# Designing a helical minibinder against a VanZ-like protein

The binder covered a largely hydrophobic surface of the target, a VanZ-like domain-containing protein from Verrucomicrobiota. Helices formed most of that surface, with a polar patch among them and loops at the edges. The binder, 88 residues long, met it mainly with its second and third helices.

Target sequence: MGKISVMRVKWKIALGLYCVAVLYLSSLPAKELPDQTAMVPDKVLHMIEYALMGILAWGAFGIGGGRFPWGLLVFCVCFGIGDECLQDWLDQARDPDVWDAAADAAGAFIGLLLSMVFWKR

Starting binder: HEIKEMKEKLIKMFKKLLKKLKKELKKVEEEGDEEDSAMLKILIFFDKIAIFILENMDDDSPSSEHIIRNAIRILIAFYLILELIEDN

Predicted structure:
């Protein structure tokens, strides 16, 4: 009981550190934004990134019982949109890439689903 | 330039991480922890995909900076998750 609670706190800290690190990296100046070219490898990395975020969120707040954690998905999706908006706002990007947001959402869904199925809390 | 050097450094880091993940997977499988085993297998799969993308990246493409930036975020997440799994 106490050991499980301590591990939850460590997962919460890790999620918070990751969120801060992501926002910090997004605030750094970039030379140029790519043109509106869809790049499949970039979208796959977005999916992996947000799948890992979903795993962190599940470790921090996941509750077993076979129910999909829609609240955690909403959190990840909103964070991803906010992160994309921060990057666009700071770099004054011409076009936010809706496919980045879609990849983030798909990744988060996959990460939470895999965690819920294989890592019961 | 800097992108090529950073790409090669990231590939080395992801490959080192892959070895750590596989080593931890063997340890966890021997302990019979099915939940951590499943998680490590997922992380290994993601690690392999990240390596493949970096190795096939066009260093001169406008998208190369985005790939590098996203790879760094992924690496941070990997180390955080692996530390938590290794801690128990």
């Amino acid at each position: 009981m106490g050991k499980i609670s301590v591990m939850r706190v460590k997962w919460k800290i890790a999620l918070g550190l990751y969120c801060v690190a992501v926002l910090y990296l997004s605030s750094l100046p970039a030379k140029e934004l790519p043109d509106q070219t869809a790049m499949v490898p970039d979208k796959v990395l977005h999916m992996i990134e947000y799948a890992l975020m979903g795993i962190l969120a599940w470790g921090a707040f996941g509750i077993g019982g076979g129910r999909f954690p829609w609240g955690l998905l909403v959190f990840c999706v909103c964070f991803g949109i906010g992160d994309e908006c921060l990057q666009d706002w700071l770099d004054q990007a011409r076009d936010p890439d809706v496919w980045d947001a879609a990849a983030d959402a798909a990744g988060a869904f996959i990460g939470l689903l895999l965690s819920m199925v294989f890592w019961k809390r | 330039h800097e992108i090529k050097e950073m790409k090669e450094k990231l590939i080395k880091m992801f490959k080192k991480l892959l070895k750590k993940l596989k080593k931890e997977l063997k340890k966890v499988e021997e302990e019979g922890d099915e939940e951590d085993s499943a998680m490590l297998k997922i992380l290994i799969f993601f690690d392999k995909i990240a390596i493949f993308i970096l190795e096939n990246m066009d260093d001169d493409s406008p998208s190369s900076e985005h790939i590098i930036r996203n790879a760094i975020r992924i690496l941070i997440a990997f180390y955080l998750i692996l530390e938590l799994i290794e801690d128990n």

All structures and outcomes here were computed, by predicting each complex and evaluating its interface, and none was measured. Each mutant was built on the running best and compared with it. Substitutions always refer to the binder.

## Along the third helix

The first mutant combined E35Q, N70A and I81P. Binder Glu35 had rested on target Trp119, Asn70 had hydrogen-bonded to target Asp42, and Ile81 had packed against target Trp11, Leu52, Ile55 and Leu56. The mutant ranked worse. Gln35 shifted to target Phe118, Ala70 lacked the hydrogen bond, and Pro81 lost target Leu52 and Ile55. Proline also disrupts helices, which may have added to the cost.

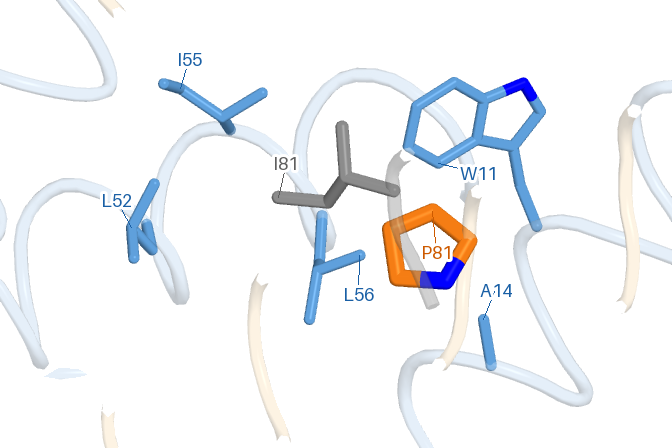
I81P beside target Trp11, Leu52, Ile55 and Leu56, with the old side chain gray, the new one orange and target residues blue. Each close-up shows one of several predicted models, with close polar atoms joined by dashes; the description keeps to bonds found in a majority of the models.

I67Y and R69K replaced an isoleucine touching target Leu45 and an arginine hydrogen-bonded to target Gln87. Predicted affinity held level. Lys69 kept the bond and Tyr67 added target Pro41 and Asp42, so there appeared to be room for a ring, though no reward.

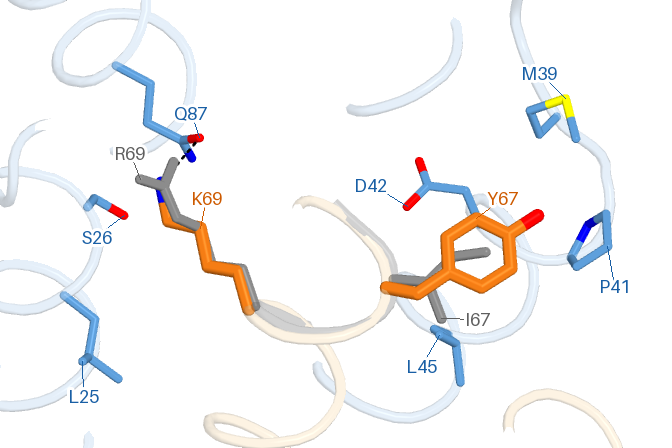
I67Y and R69K near target Pro41, Asp42, Leu45 and Gln87.

Next came L43W, A77I and D87K. Binder Leu43 had grazed target Leu52 and Ile55, Ala77 had sat against target Tyr18 and Leu52, and Asp87 had formed a salt bridge with target Lys10. The result was a predicted loss. Trp43 reached target Ile55 and Trp119, and Ile77 added target Met53 and Leu56, but the salt bridge vanished. Charge reversal or crowding could have been responsible.

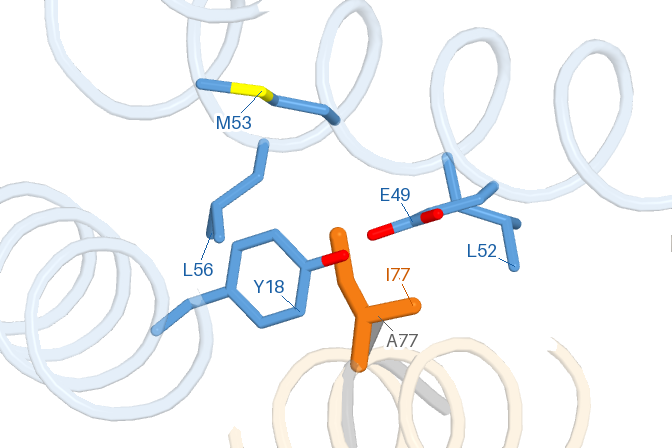
A77I among target Tyr18, Leu52, Met53 and Leu56.

A38V, R69S and N88D altered the binder's contact with target Phe118, its hydrogen bond to target Gln87, and its loosely engaged last residue. The ranking stayed about the same. Val38 still met target Phe118, while Ser69 had no lasting partner, suggesting that the bond was dispensable.

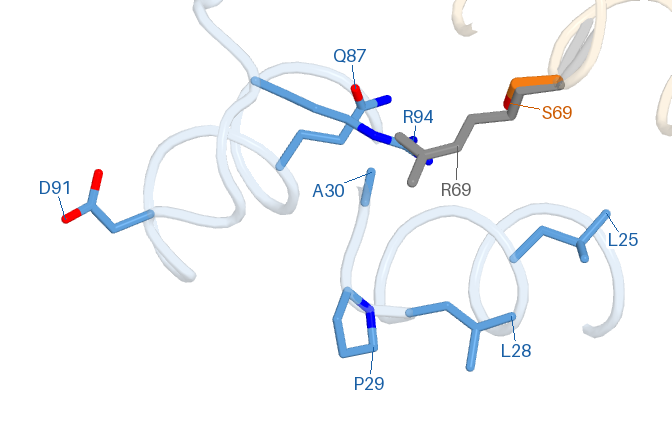
R69S near target Leu28, Gln87 and Asp91.

## The polar patch

R69K and R73K were then paired. Binder Arg69 had bonded to target Gln87, and Arg73 had touched target Val22, hydrogen-bonded to Ser26 and formed salt bridges with Glu49 and Asp83. This mutant was superior by the score and became the running best. Lys73 gave up target Asp83, kept the other partners and added Leu25. Lys69 moved to target Leu25 and Leu28, bonding to the latter's backbone. Since R69K had been neutral alongside I67Y, the slimmer Lys73, or the pairing, probably made the difference.

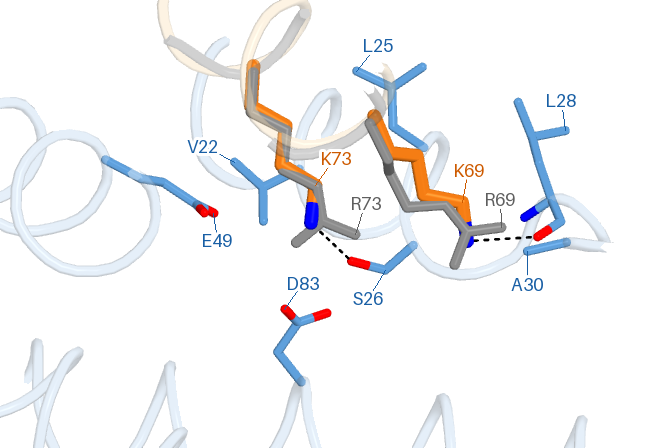
R73K and R69K with target Leu25, Ser26, Leu28, Glu49 and Asp83.

## The central hydrophobic face

I49Q, I67L and A77V changed residues lying against target Ile48, Leu45, and the Tyr18 and Leu52 pair, respectively. Predicted affinity fell. Leu67 added target Pro41 and Asp42 and Val77 retained its partners, but Gln49 scarcely reached target Ile48, and binder Lys73 lost its salt bridge. Poorer hydrophobic packing or extra bulk at 77 might explain the fall.

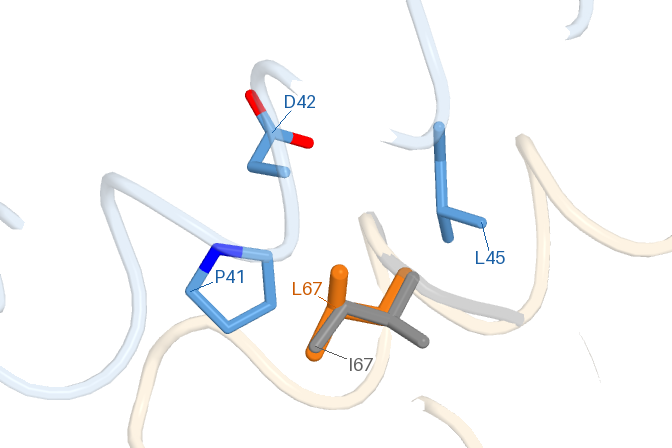
I67L beside target Pro41, Asp42 and Leu45.

E29Q and A77G replaced a glutamate with no stable target contact and the alanine facing target Tyr18 and Leu52. There was no appreciable change in rank. Gly77 hardly touched either residue, while binder Leu80 gained target Leu17. A side chain at 77 seemed unnecessary.

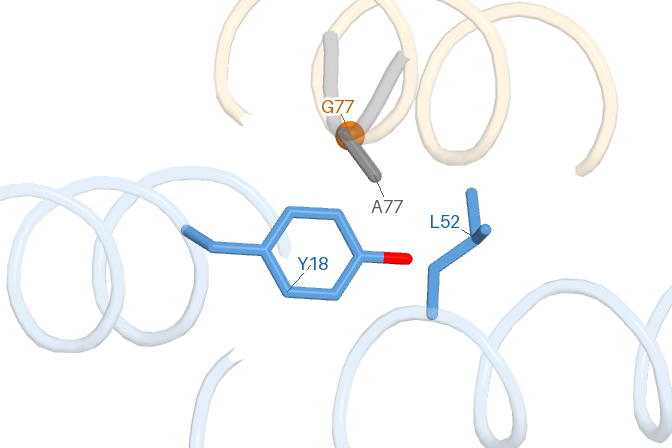
A77G opposite target Tyr18 and Leu52.

## The edges of the site

In the running best, binder Glu35 lay on target Phe118 and Trp119 and bonded to the backbone of Lys120, while binder Glu65 lay on target Ala30 and Lys31 and bonded to the latter's backbone. With E35V and E65F, the design was predicted to bind worse. Val35 kept the aromatic contacts and Phe65 kept only target Ala30. Both backbone bonds disappeared, a possible contributor to the loss.

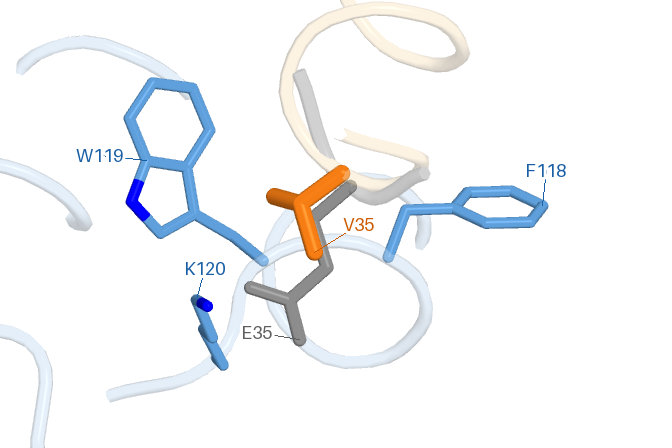
E35V near target Phe118, Trp119 and Lys120.

L43M and P62E concerned residues that only brushed the target, at Leu52 and Ile55 and along the loop from Glu32 to Asp35, respectively. The mutant ranked level with the running best. Neither new side chain engaged firmly, as might be expected of peripheral positions.

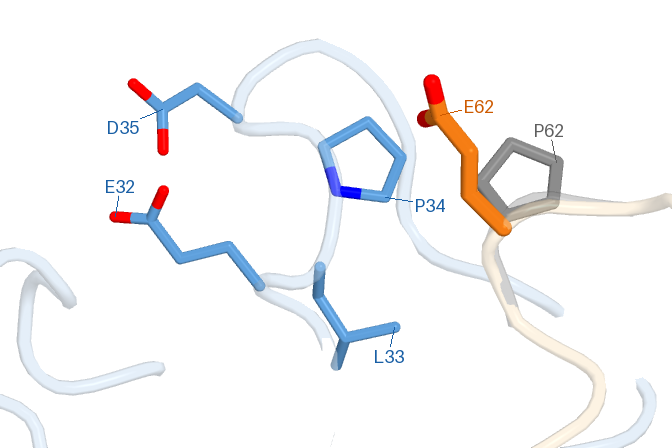
P62E beside target Glu32, Leu33, Pro34 and Asp35.

## The third helix and its neighboring loop

A77F and I85Y put aromatic rings in place of the alanine on target Tyr18 and Leu52 and an isoleucine on target Trp119. The pair was inferior by the score. Phe77 reached target Leu56, but Tyr85 found no stable partner, and binder Ile81 lost target Leu52 and Ile55. The ring at 77 may have displaced neighboring packing.

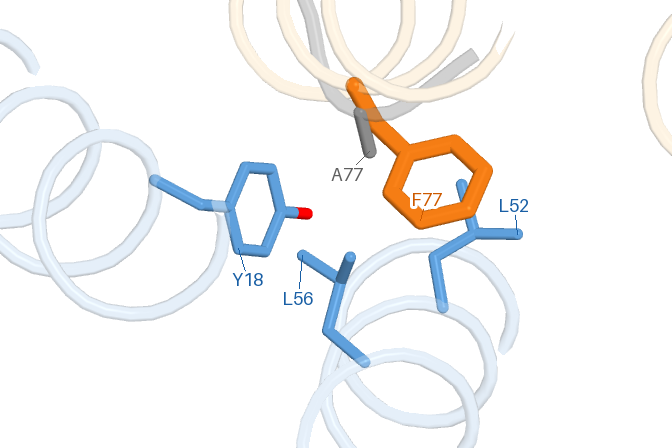
A77F among target Tyr18, Leu52 and Leu56.

I49Q returned with E65M and I76R. The old residues had contacted target Ile48, Ala30 and Lys31, and Ala21, respectively. A predicted loss followed. Gln49 again slipped from target Ile48, Met65 retained only target Ala30, and Arg76 held nothing steadily. Polar side chains were probably poor matches for the nonpolar partners of 49 and 76.

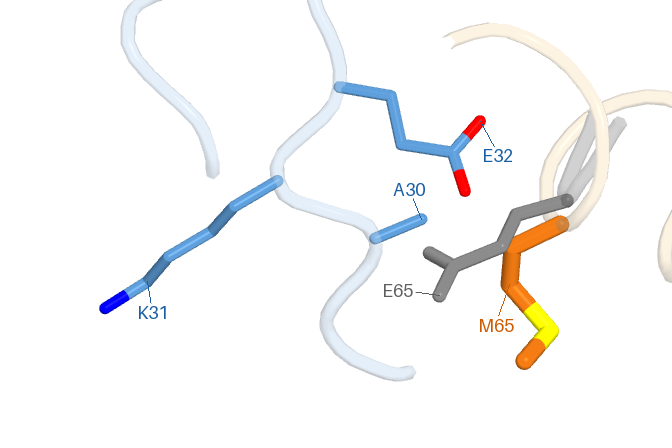
E65M near target Ala30, Lys31 and Glu32.

I67M, K73R and I74F came together. Binder Ile67 had touched target Leu45, Lys73 had paired with target Glu49, and Ile74 had nestled among target Leu45, Ile48, Glu49 and Leu52. This mutant ranked far worse. Met67 added target Asp42 and Arg73 regained target Asp83, but Phe74 lost target Leu45 and Glu49. Undoing the lysine and forcing a ring into the isoleucine's place could both have hurt.

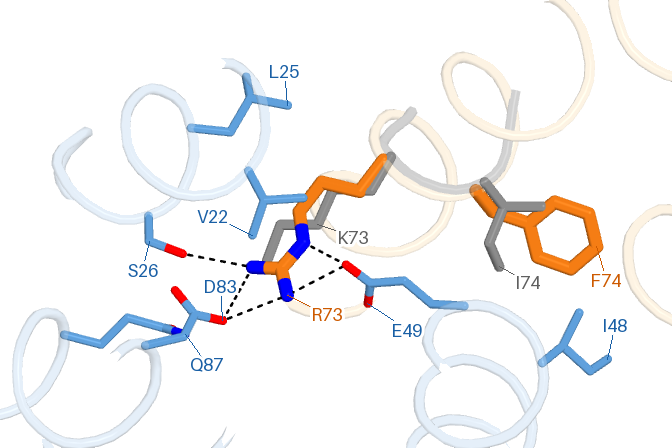
K73R and I74F with target Ser26, Ile48, Glu49 and Asp83.

## Around target Leu45

E35S, N70R and I76W replaced the glutamate by target Phe118 and Trp119, the asparagine bonded to target Asp42, and the isoleucine on target Ala21. Predicted affinity dropped. Yet Arg70 formed salt bridges with target Asp42 and Glu49 and a hydrogen bond to His46, and Trp76 added target Tyr18. Ser35 bonded to the backbone of target Phe118 but lost the aromatic packing. The contacts did not clearly explain the outcome.

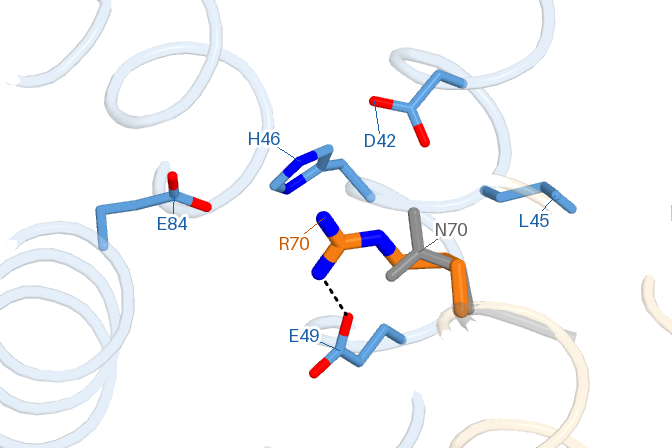
N70R with target Asp42, Leu45, His46 and Glu49.

I53L and S63T were conservative substitutions. Binder Ile53 had packed against target Pro41, Val44 and Leu45, and Ser63 against target Met39. The score was essentially unchanged. Thr63 loosened its contact, while Leu53 kept the same partners, suggesting that either aliphatic shape fitted.

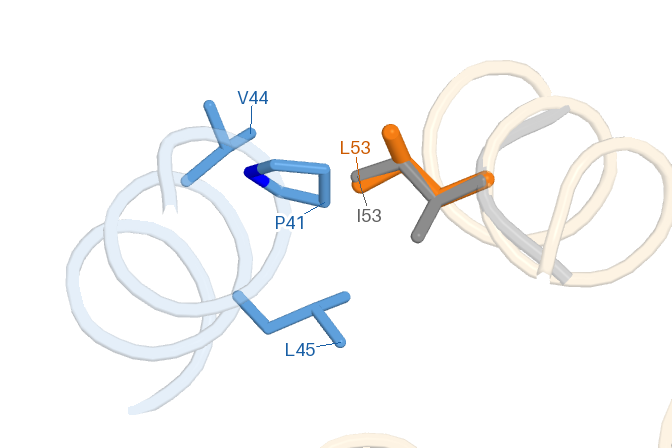
I53L against target Pro41, Val44 and Leu45.

The next mutant carried H1S, N70Q and A77G. Binder His1 had no stable target contact, Asn70 had touched target Leu45 and bonded to Asp42, and Ala77 had faced target Tyr18 and Leu52. Predicted affinity rose, and all three substitutions entered the running best. Gln70 lay on target Leu45 and His46 and bonded to Glu49, while Ser1 stayed uninvolved and Gly77 made only faint contact. A77G had earlier been neutral alongside E29Q, so glutamine's longer reach was the likeliest cause, although it was not tested alone.

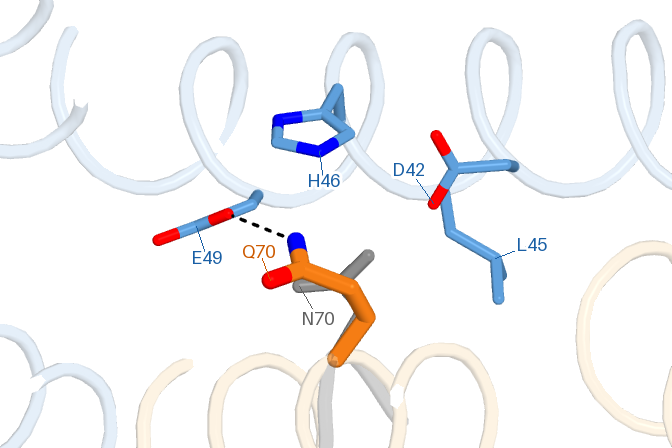
N70Q with target Asp42, Leu45, His46 and Glu49.

## The flanks and the center

E35P, E65M and I72A changed residues resting on target Phe118 and Trp119, Lys31, and Leu25, respectively. Neither a predicted gain nor a loss emerged. Pro35 and Ala72 only skimmed their partners, and Met65 moved to target Ala30. These contacts seemed expendable here, which cautioned against blaming earlier losses on 35 or 65 alone.

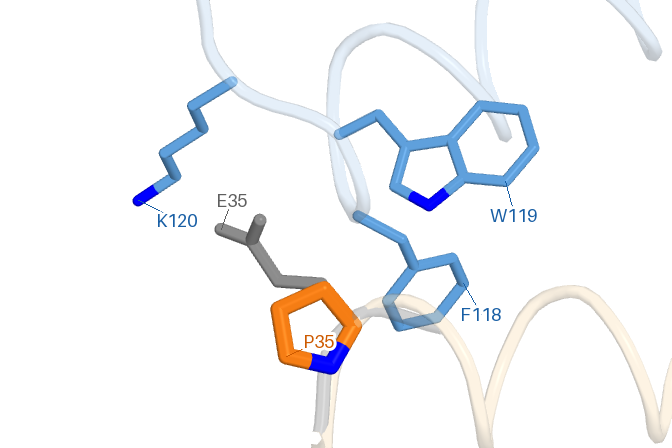
E35P near target Phe118, Trp119 and Lys120.

M39F, K69Y and G77L enlarged three binder residues. Met39 had packed against target Ile55 and Trp119, Lys69 had held target Leu25 and Leu28, and Gly77 had lain close to target Tyr18 and Leu52. The design was predicted to bind far worse. Phe39 added target Trp11 and Leu56, Tyr69 lost steady contact, and Leu77 now met target Tyr18, Ala21, Val22, Leu25 and Glu49. The new partners suggested that added bulk had shifted the binder's pose.

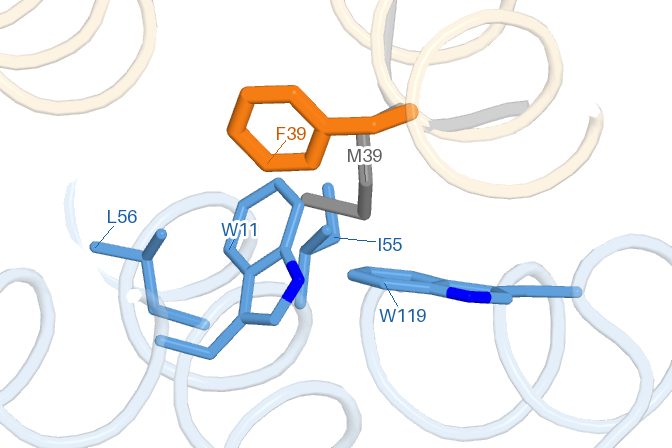
M39F with target Trp11, Ile55, Leu56 and Trp119, the old binder laid onto the new pose.

F46Y, H66F and I67K followed. Binder Phe46 had covered target Ile48 and Ala51, His66 had grazed target Lys31, and Ile67 had touched target Leu45. The mutant ranked about equal. Tyr46 kept its partners, Phe66 reached target Ala30, Leu33, Asp91 and Arg94, and Lys67 formed a salt bridge with target Asp42. Lost contacts, including that of binder Gln70 with target His46, may have offset these additions.

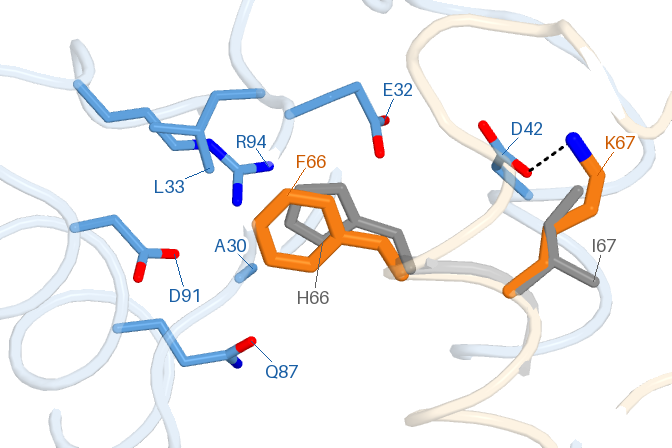
H66F and I67K near target Ala30, Leu33, Asp42, Asp91 and Arg94.

K73F and L84I replaced the lysine bonded to target Ser26 and Glu49 and a leucine on target Lys10, Trp11 and Ala14. The mutant proved inferior by the score. Phe73 still packed against target Val22, Leu25 and Glu49 but could supply neither the hydrogen bond nor the salt bridge, a likely cost. Ile84 also lost target Ala14.

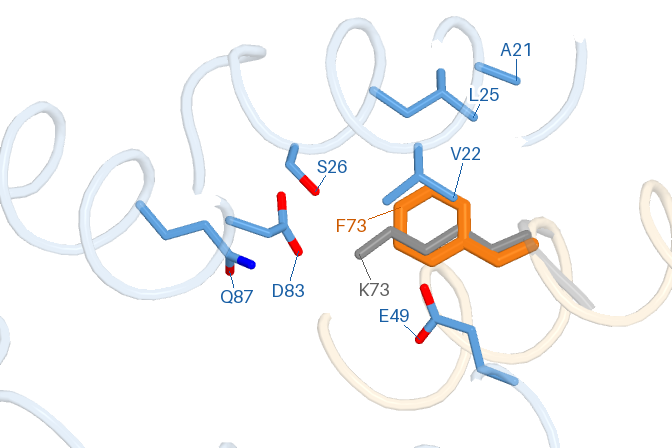
K73F among target Val22, Leu25, Ser26 and Glu49.

## What the target wanted from a binder

The best design overall carried H1S, R69K, N70Q, R73K and A77G. It ranked far better than the start, with a confidently predicted interface.

Final binder: SEIKEMKEKLIKMFKKLLKKLKKELKKVEEEGDEEDSAMLKILIFFDKIAIFILENMDDDSPSSEHIIKQAIKILIGFYLILELIEDN

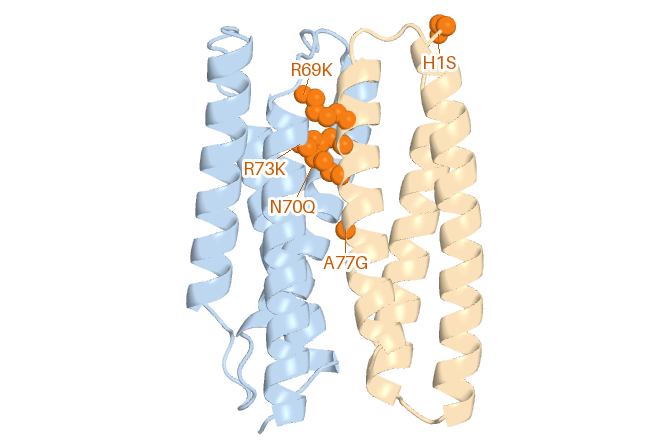
The final complex, with the target pale blue, the binder pale orange and side chains that differ from the start as orange spheres.

At the polar patch, the predictions favored Lys73 on the binder, engaging target Ser26 and Glu49, with Gln70 also bonding to target Glu49. Binder Lys69 accompanied them on target Leu25 and Leu28.

Hydrophobic packing carried most of the remaining interface. Binder Met39 and Ile42 covered target Ile55, Leu114, Phe118 and Trp119. Binder Phe46, Ile49, Ile53 and Ile74 lined the target helix around Leu45 and Ile48, and binder Leu80, Ile81 and Leu84 lay toward target Trp11, Tyr18 and Leu56. Binder Asp87 paired with target Lys10.

The predictions favored glycine or alanine at binder position 77, since every mutant with something larger there ranked worse. They also argued against glutamine at 49, phenylalanine at 73 or 74, proline at 81 and lysine at 87, although each was tested only with other substitutions. Extra contacts or salt bridges did not in themselves ensure a predicted gain.